# Redesigning a nanobody against a bacterial dCTP deaminase

A glutamate sits on a strand of our target, the bacterial dUMP-forming dCTP deaminase, with its negative charge among aromatic and small nonpolar neighbors. That mixed surface is the site for a 118-residue nanobody. Every structure and binding effect here is computed, and none has been measured.

Target sequence: MILSDRDIRSAIDSGHLGISPFDPTMVQPSSIDVRLDRYFRVFNNARYTHIDPKQEQEDLTSLVEVKEGDAFILHPGEFVLGSTLEEFALPADLAGRLEGKSSLGRLGLLTHSTAGFIDPGFNGYITFELSNASNLPIALYPEMKVGQLALFMMSSPAETPYGSGSLGSKYQGQRGPTASKAYMNFR

Starting nanobody: QVQLVETGGGLVQAGGSLRLSCATSGFILSERSMGWYRQAPGKERELVASIWRFGLIRYADSVKGRFTISRDNAKNTISLEMNSLKPDDTAVYYCNIRPIMGGGPGNWGQGTQVTVSS

Backbone model:
Amino acid sequence: MILSDRDIRSAIDSGHLGISPFDPTMVQPSSIDVRLDRYFRVFNNARYTHIDPKQEQEDLTSLVEVKEGDAFILHPGEFVLGSTLEEFALPADLAGRLEGKSSLGRLGLLTHSTAGFIDPGFNGYITFELSNASNLPIALYPEMKVGQLALFMMSSPAETPYGSGSLGSKYQGQRGPTASKAYMNFR
Amino acid sequence: QVQLVETGGGLVQAGGSLRLSCATSGFILSERSMGWYRQAPGKERELVASIWRFGLIRYADSVKGRFTISRDNAKNTISLEMNSLKPDDTAVYYCNIRPIMGGGPGNWGQGTQVTVSS
Repeated sequence: MILSDRDIRSAIDSGHLGISPFDPTMVQPSSIDVRLDRYFRVFNNARYTHIDPKQEQEDLTSLVEVKEGDAFILHPGEFVLGSTLEEFALPADLAGRLEGKSSLGRLGLLTHSTAGFIDPGFNGYITFELSNASNLPIALYPEMKVGQLALFMMSSPAETPYGSGSLGSKYQGQRGPTASKAYMNFR
Repeated sequence: QVQLVETGGGLVQAGGSLRLSCATSGFILSERSMGWYRQAPGKERELVASIWRFGLIRYADSVKGRFTISRDNAKNTISLEMNSLKPDDTAVYYCNIRPIMGGGPGNWGQGTQVTVSS
């Protein structure tokens, strides 16, 4: 069951859903808009001949901070990681789905490839998987609205919420865009 | 480089109080989310309190109403006031920041031992 604007506000007001910063004007009929943070992870193509999902490649990406008033320029064909400005804490009875905005999609900006689903119990920032499908560079400004989060009531609370027990949740409590931990799947 | 030093642990009777302190350096404290964690013998490390980048404070249900997290940006410290302590609160307590953008959890300090006798 998807949360309406009233349900989203109620969950936030009660502390059932953690979100910070919170702007009430960003609540939509069935979602909440999310903004882009100033931190990006850019892939370092000079250090590796290829990405190897079986290996921990810590130098695969570099963190880039965009200064106030500046933009991150996303070049045609470039793939980078971004982050929501908002930090979230989902309870065991709520799941989320990150969606892009159609206006930006029509400029060639893709905001996720596979990272749209947010498990119950998630705590941290949500990562954008940003790519530019157009032939022109796209300017990305910190704090611009780049996506929206839909929230879904679970039919029952998750028995093993994200980051608890032996599930091996890789991204719990992270801040900013987080490099892939795919290598942990092979260990 | 990021440094985190936990102090203020000790032995206390049930119902007593302690104040933990975390001295931080190597980052801008007001721009980061911080947490207090604990790990009892044979158990996983758990988050007990957090103070987020933009000021939101959250507590684990097990400590809500008894523990208070605070941040002093001028002194570069994060504190945890622990009241009405129970034997189940016995653990090594750690502070930490969340990593910015990739890599594992931030650096862990040595922690400070809290022991609550019945």

Numbering runs sequentially along each chain, with no antibody scheme. The glutamate is the target's E87, and it takes a hydrogen bond from the nanobody's S33 in CDR1, the first of three binding loops. Each variant carries two substitutions in the nanobody and is compared with the parent, the best design so far.

1. Adding E31Y and F54L should make binding much weaker. In the parent, E31 in CDR1 forms a salt bridge with the target's R38, while F54 in CDR2 rests on the target's P21 and L85. Tyrosine lacks the charge and leucine lacks the broad ring. The variant has no reliable placement on the target, and either loss could be responsible.

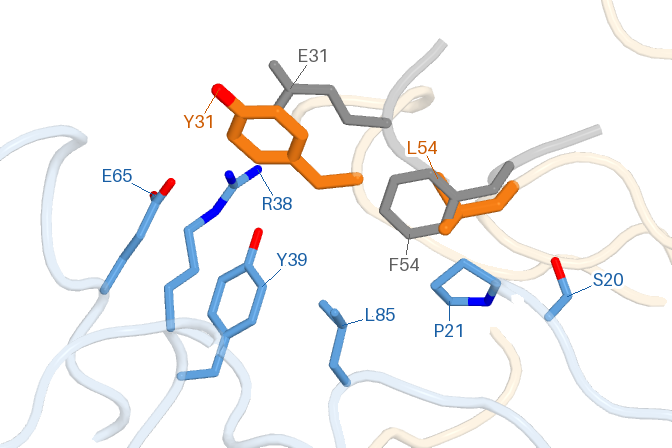
E31Y and F54L near the target's P21, R38 and L85, with old side chains gray, new ones orange and target residues blue. Throughout, dashed lines are the polar contacts of just the one model drawn; some don't hold up in repeat predictions, and the text doesn't count them.

2. The R98G and M101F form is predicted to grip far less tightly. Both positions are in CDR3, where R98 grazes the target's N123, G173 and R175, and M101 lies against its L63 and G176. Glycine removes a side chain and loosens the backbone, while phenylalanine replaces a flexible chain with a rigid ring. No dependable complex emerges, so the stay-or-go of each contact is unknown.

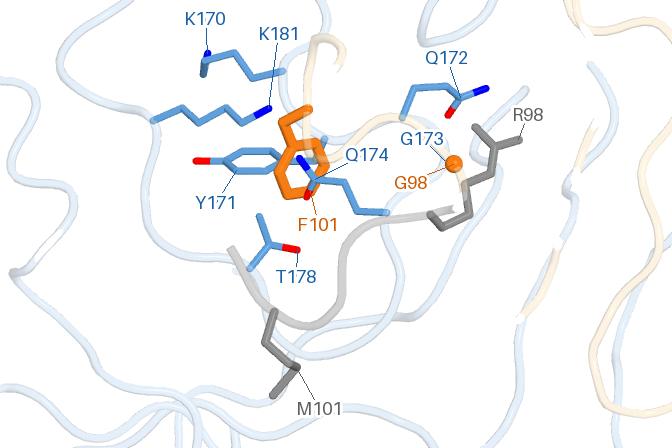
R98G and M101F laid onto the parent's pose, near the target's Y171, Q172 and G173.

3. With R32S and L56I, the modelled grip is much worse, and the binding position becomes uncertain. R32 in CDR1 leans on the target's R175 despite their like charges, and L56 in CDR2 covers the target's G18 and S20. Serine should relieve the repulsion but gives up packing, and isoleucine branches closer to the backbone. Shape may matter more than charge here.

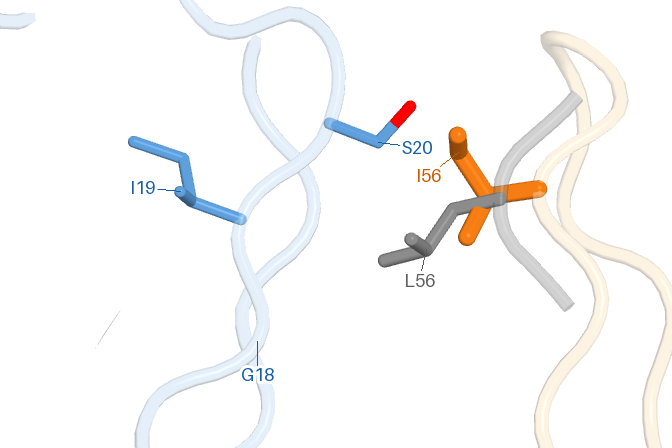
L56I beside the target's G18, I19 and S20.

4. The S30R and G104Y variant is judged far better in predicted binding, and becomes the parent. Position 30 in CDR1 has no lasting target contact before or after, and position 104 in CDR3 goes from none to brushing the target's Q174. These contacts hardly explain the gain, but the whole nanobody also shifts. Its I100 picks up the target's Y125, its M101 trades L63 for L81, and its R53 leaves the like-charged R175, although its E31 nears the like-charged E65.

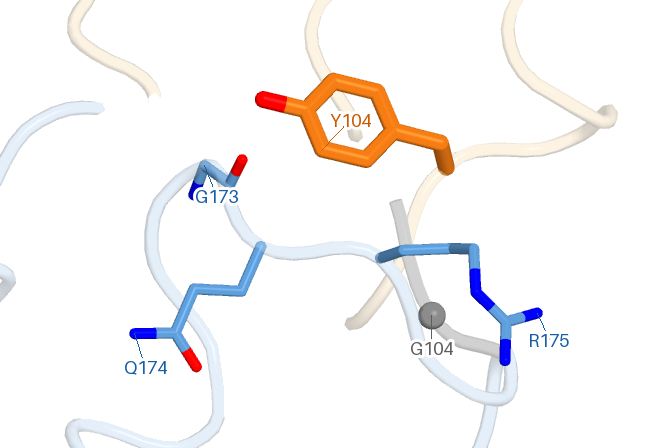
G104Y near the target's G173, Q174 and R175, with the earlier binder laid onto the variant's pose.

5. Introducing F54V and L56E should weaken binding sharply. These CDR2 residues cover the target's P21 and L85, and its S20, respectively. Valine has less reach than phenylalanine, and glutamate puts a charge where leucine offered a greasy surface. The variant finds no convincing fit, plausibly because this patch needs nonpolar cover.

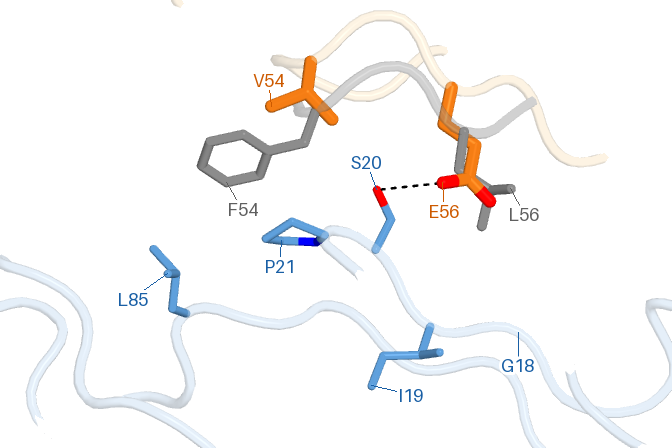
F54V and L56E beside the target's S20, P21 and L85.

6. The L56I and G102S form is expected to hold the target far less tightly, with no trustworthy placement. L56 sits on the target's S20, and G102 in CDR3 skims its Y171, P177 and T178. Both changes look mild, but serine restricts the backbone angles available to glycine. L56I also appears in variant 3, which casts suspicion on it without isolating it.

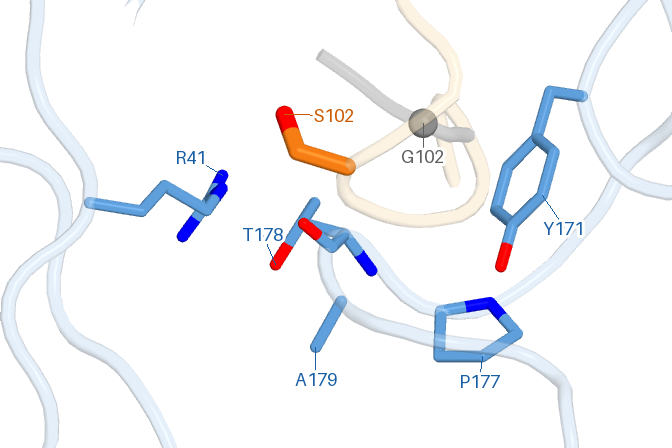
G102S laid onto the parent's pose, near the target's Y171, P177 and T178.

7. With W52Y and R98N, the predicted grip is much poorer. W52 in CDR2 spans the target's G18, I19, S20, E87, F88 and A89. In this parent, R98 forms a salt bridge with the target's E87 and a hydrogen bond with its N123. The variant binds in a different modelled orientation, where Y52 keeps only A89 and N98 just grazes R175. The smaller ring and the shorter, neutral side chain apparently cannot maintain the old arrangement.

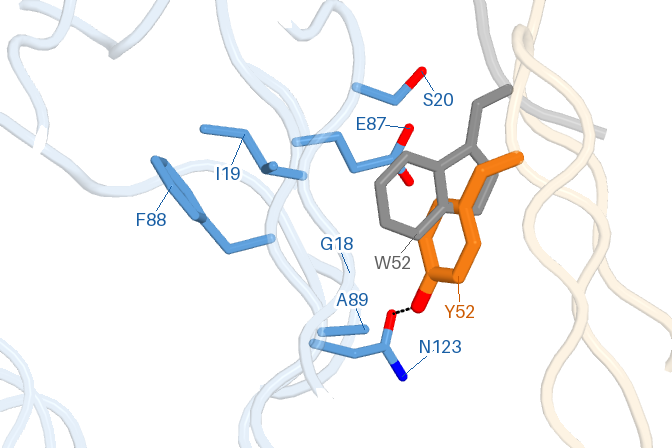
W52Y among the target's G18, I19, S20, E87, F88 and A89.

8. The W52D and M101F variant is rated far below the parent in computed binding, and cannot be placed with confidence. Aspartate replaces the broad tryptophan with a small negative group near the target's E87. Meanwhile, the parent's M101 nestles against the target's Y39, F40, R41, L81, G82 and S83, a surface that a bendable methionine may follow better than a flat ring.

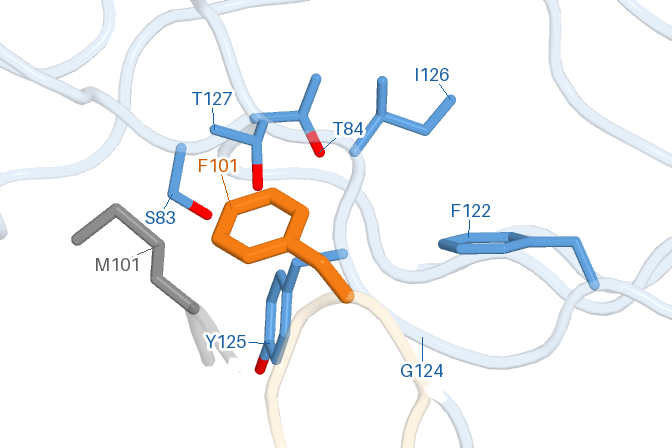
M101F laid onto the parent's pose, near the target's S83, Y125 and T127.

9. Making R98Y and G102A should cost a great deal of affinity. Tyrosine can donate a hydrogen bond, but it cannot replace R98's salt bridge to the target's E87. Alanine adds a methyl group where G102 passes close to the target's Y171, P177 and T178. The model offers no firm arrangement, and lost charge or crowding could each contribute.

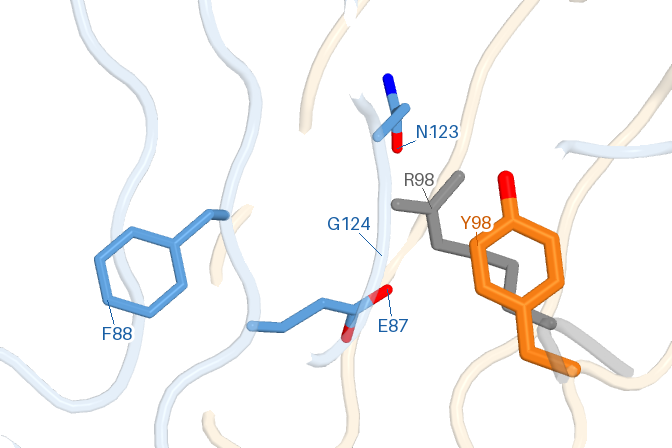
R98Y laid onto the parent's pose, near the target's E87 and N123.

10. The W52Q and R98G form is modelled as gripping far more loosely, without a credible binding position. Both original residues touch the target's E87, W52 by packing and R98 by charge. Glutamine has no aromatic face, and glycine cannot reach E87 or N123, so the pair probably strips support from two sides of the same glutamate.

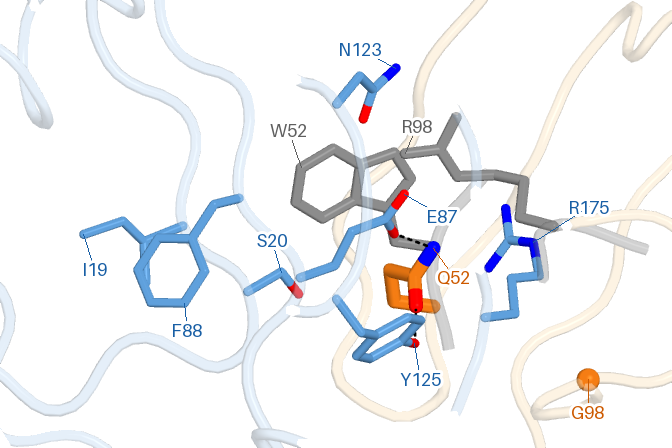
W52Q and R98G around the target's E87, F88 and N123.

11. With W52T and M101F, the nanobody is expected to grip much worse. Threonine is too small to stretch from the target's G18 to its A89 as tryptophan does, and phenylalanine again replaces the methionine lying against the target's Y39 and L81. The complex is left unresolved. Every M101F variant so far also alters position 52 or 98, so the ring's own cost is unclear.

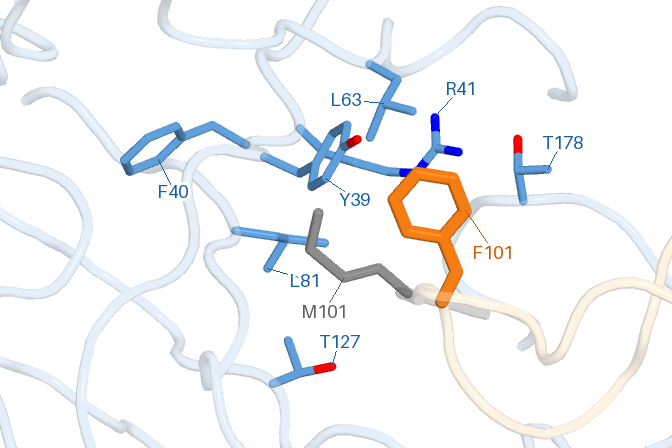
M101F laid onto the parent's pose, near the target's Y39, F40 and L81.

12. The L56P and R98K variant is judged far worse in predicted binding, and has no reliable fit. Proline constrains the CDR2 backbone where leucine meets the target's S20. Lysine keeps the positive charge facing the target's E87, but lacks the forked tip that helps arginine bond to N123 as well. With proline alongside, this is no clean test of lysine.

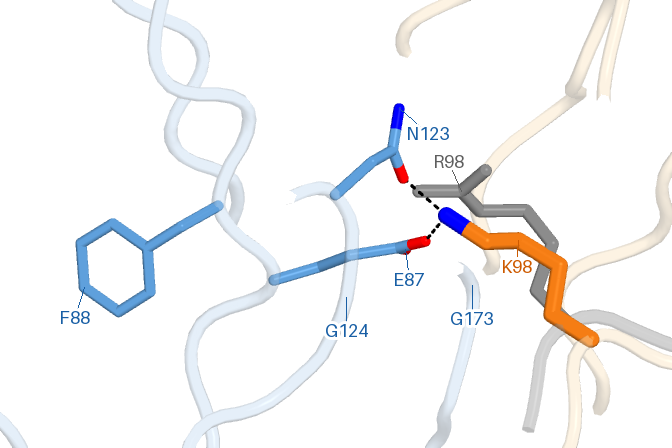
R98K near the target's E87, N123 and G124.

13. Adding I100P and G103S should leave binding much weaker. In CDR3, I100 packs against the target's Y39 and Y125, while G103 lightly touches its Q174. Proline offers less nonpolar reach, and both substitutions limit how the loop can bend. That may explain why no well-defined complex is found.

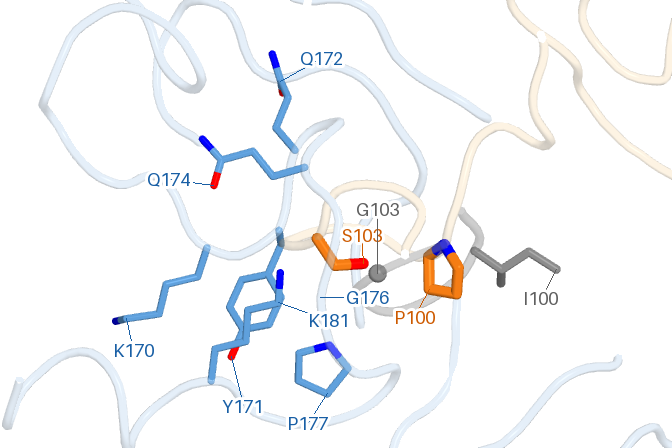
I100P and G103S laid onto the parent's pose, near the target's Y171, Q174 and P177.

14. The E31Q and F54V form is computed to grip far less firmly, and its position is uncertain. Neutral glutamine should ease E31's repulsion from the target's E65, but it sacrifices the salt bridge to R38. Valine again shrinks the cover over the target's P21 and L85. Any electrostatic relief seems too small to offset the losses.

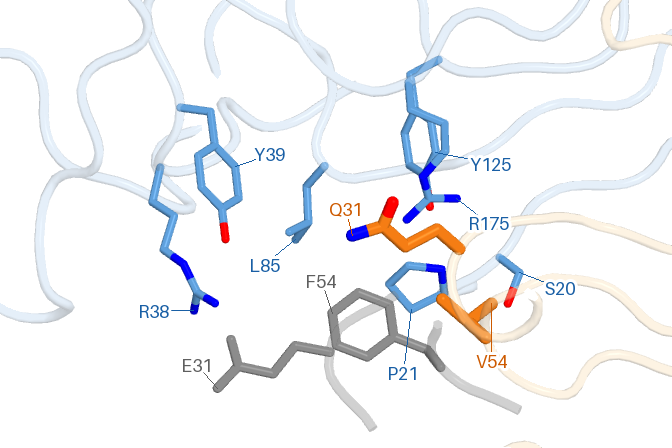
E31Q and F54V near the target's P21, R38 and L85.

15. With F54K and M101W, the predicted hold is far worse. Lysine brings a charge to the target's nonpolar P21 and L85, and tryptophan needs much more room than methionine along the target's Y39, F40 and L81. No convincing placement results. Smaller or charged replacements for F54 have all fared poorly, though always with a second substitution.

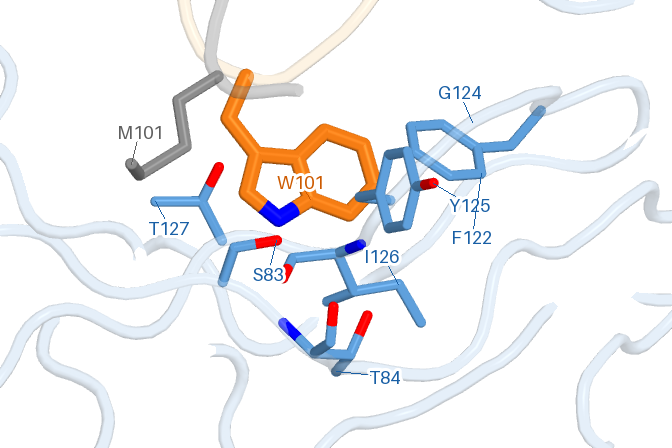
M101W laid onto the parent's pose, near the target's S83, F122 and Y125.

16. The M34A and Y104G variant is judged better in computed binding, and becomes the parent. Position 34 in CDR1 has no persistent target contact as either residue. Y104 only brushed the target's Q174, whereas the restored glycine makes a backbone-to-backbone hydrogen bond with its N123. As the nanobody shifts, its G102 makes a similar bond with Y125, its I100 trades Y125 for L63, and its R58 stops packing on A89. Glycine may let CDR3 lie closer, but the starting G104 lacked this bond, so S30R or M34A probably helps indirectly.

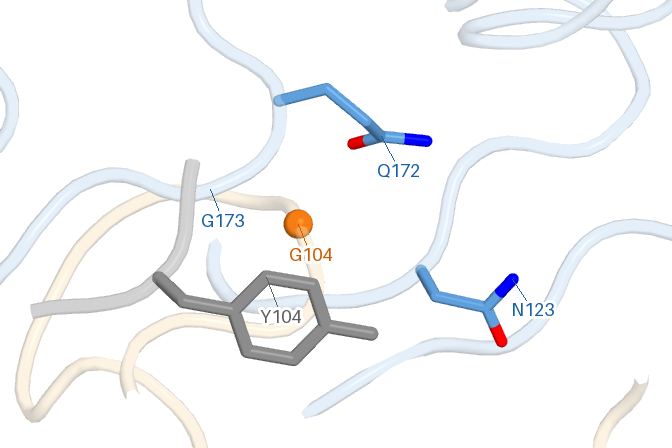
Y104G near the target's N123, Q172 and G173, with the earlier binder laid onto the variant's pose.

17. Introducing R53Y and N107Y should reduce affinity steeply. R53 in CDR2 pairs with the target's D37, despite the like-charged R38 nearby, and N107 in CDR3 rests against the target's R175. The first tyrosine forfeits a salt bridge, and the second adds bulk at an existing contact. The variant settles into no dependable orientation.

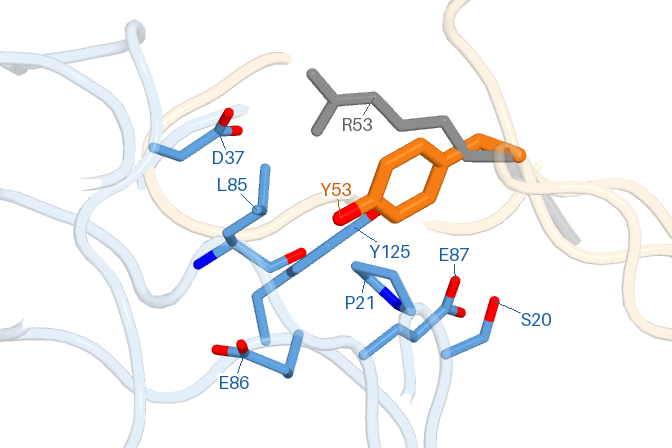
R53Y laid onto the parent's pose, near the target's D37, L85 and E87.

18. The R53P and G102K form is predicted to grip much less tightly, with no secure placement. Proline removes the salt bridge to the target's D37 and stiffens CDR2. Lysine adds a long, charged side chain where G102 bonds to the backbone of the target's Y125, and may disturb that close approach.

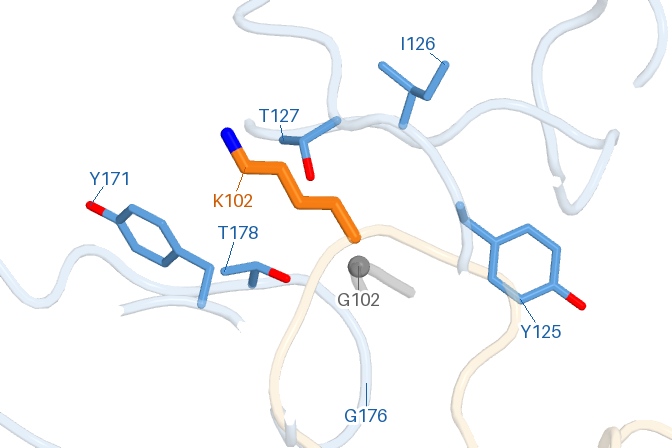
G102K laid onto the parent's pose, near the target's Y125, T127 and Y171.

The best design is variant 16, with a confidently modelled interface and far better predicted binding than the start. Because position 104 returns to glycine, it differs from the start only by S30R and M34A. Neither steadily touches the target, so they may act by shaping the loops.

Final nanobody: QVQLVETGGGLVQAGGSLRLSCATSGFILRERSAGWYRQAPGKERELVASIWRFGLIRYADSVKGRFTISRDNAKNTISLEMNSLKPDDTAVYYCNIRPIMGGGPGNWGQGTQVTVSS

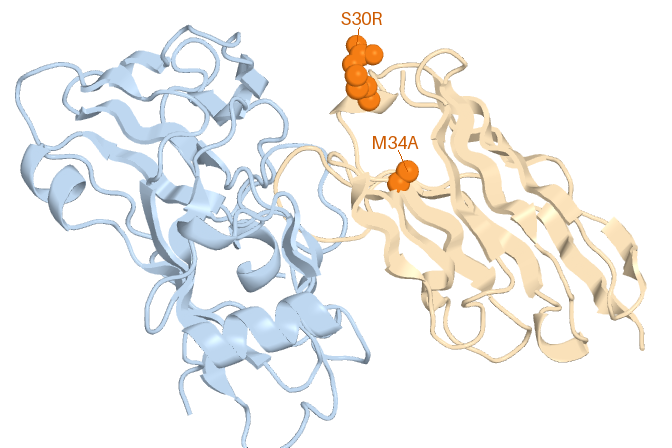
The final complex, with the target pale blue, the nanobody pale orange and the side chains at S30R and M34A as orange spheres.

So what does this target want? The predictions favor a broad aromatic face at nanobody position 52, spanning the target's G18 to S20 and E87 to A89, flanked by phenylalanine at 54 and leucine at 56. They favor three salt bridges, from the nanobody's E31, R53 and R98 to the target's R38, D37 and E87, respectively. The nanobody's S33 and R58 add hydrogen bonds to E87 and the G15 backbone.

In CDR3, the models prefer nonpolar I100 and flexible M101 around the target's Y39, with glycines at 102 and 104 bonding to the backbone of its Y125 and N123. The nanobody's P105 and N107 complete the contact against Q172 and R175. The predictions argue against shrinking the CDR2 aromatics, removing paired charges, placing rings at 101 or side chains at 102, and introducing prolines at contacts. Since substitutions always come in pairs, these preferences remain inferences about any single position.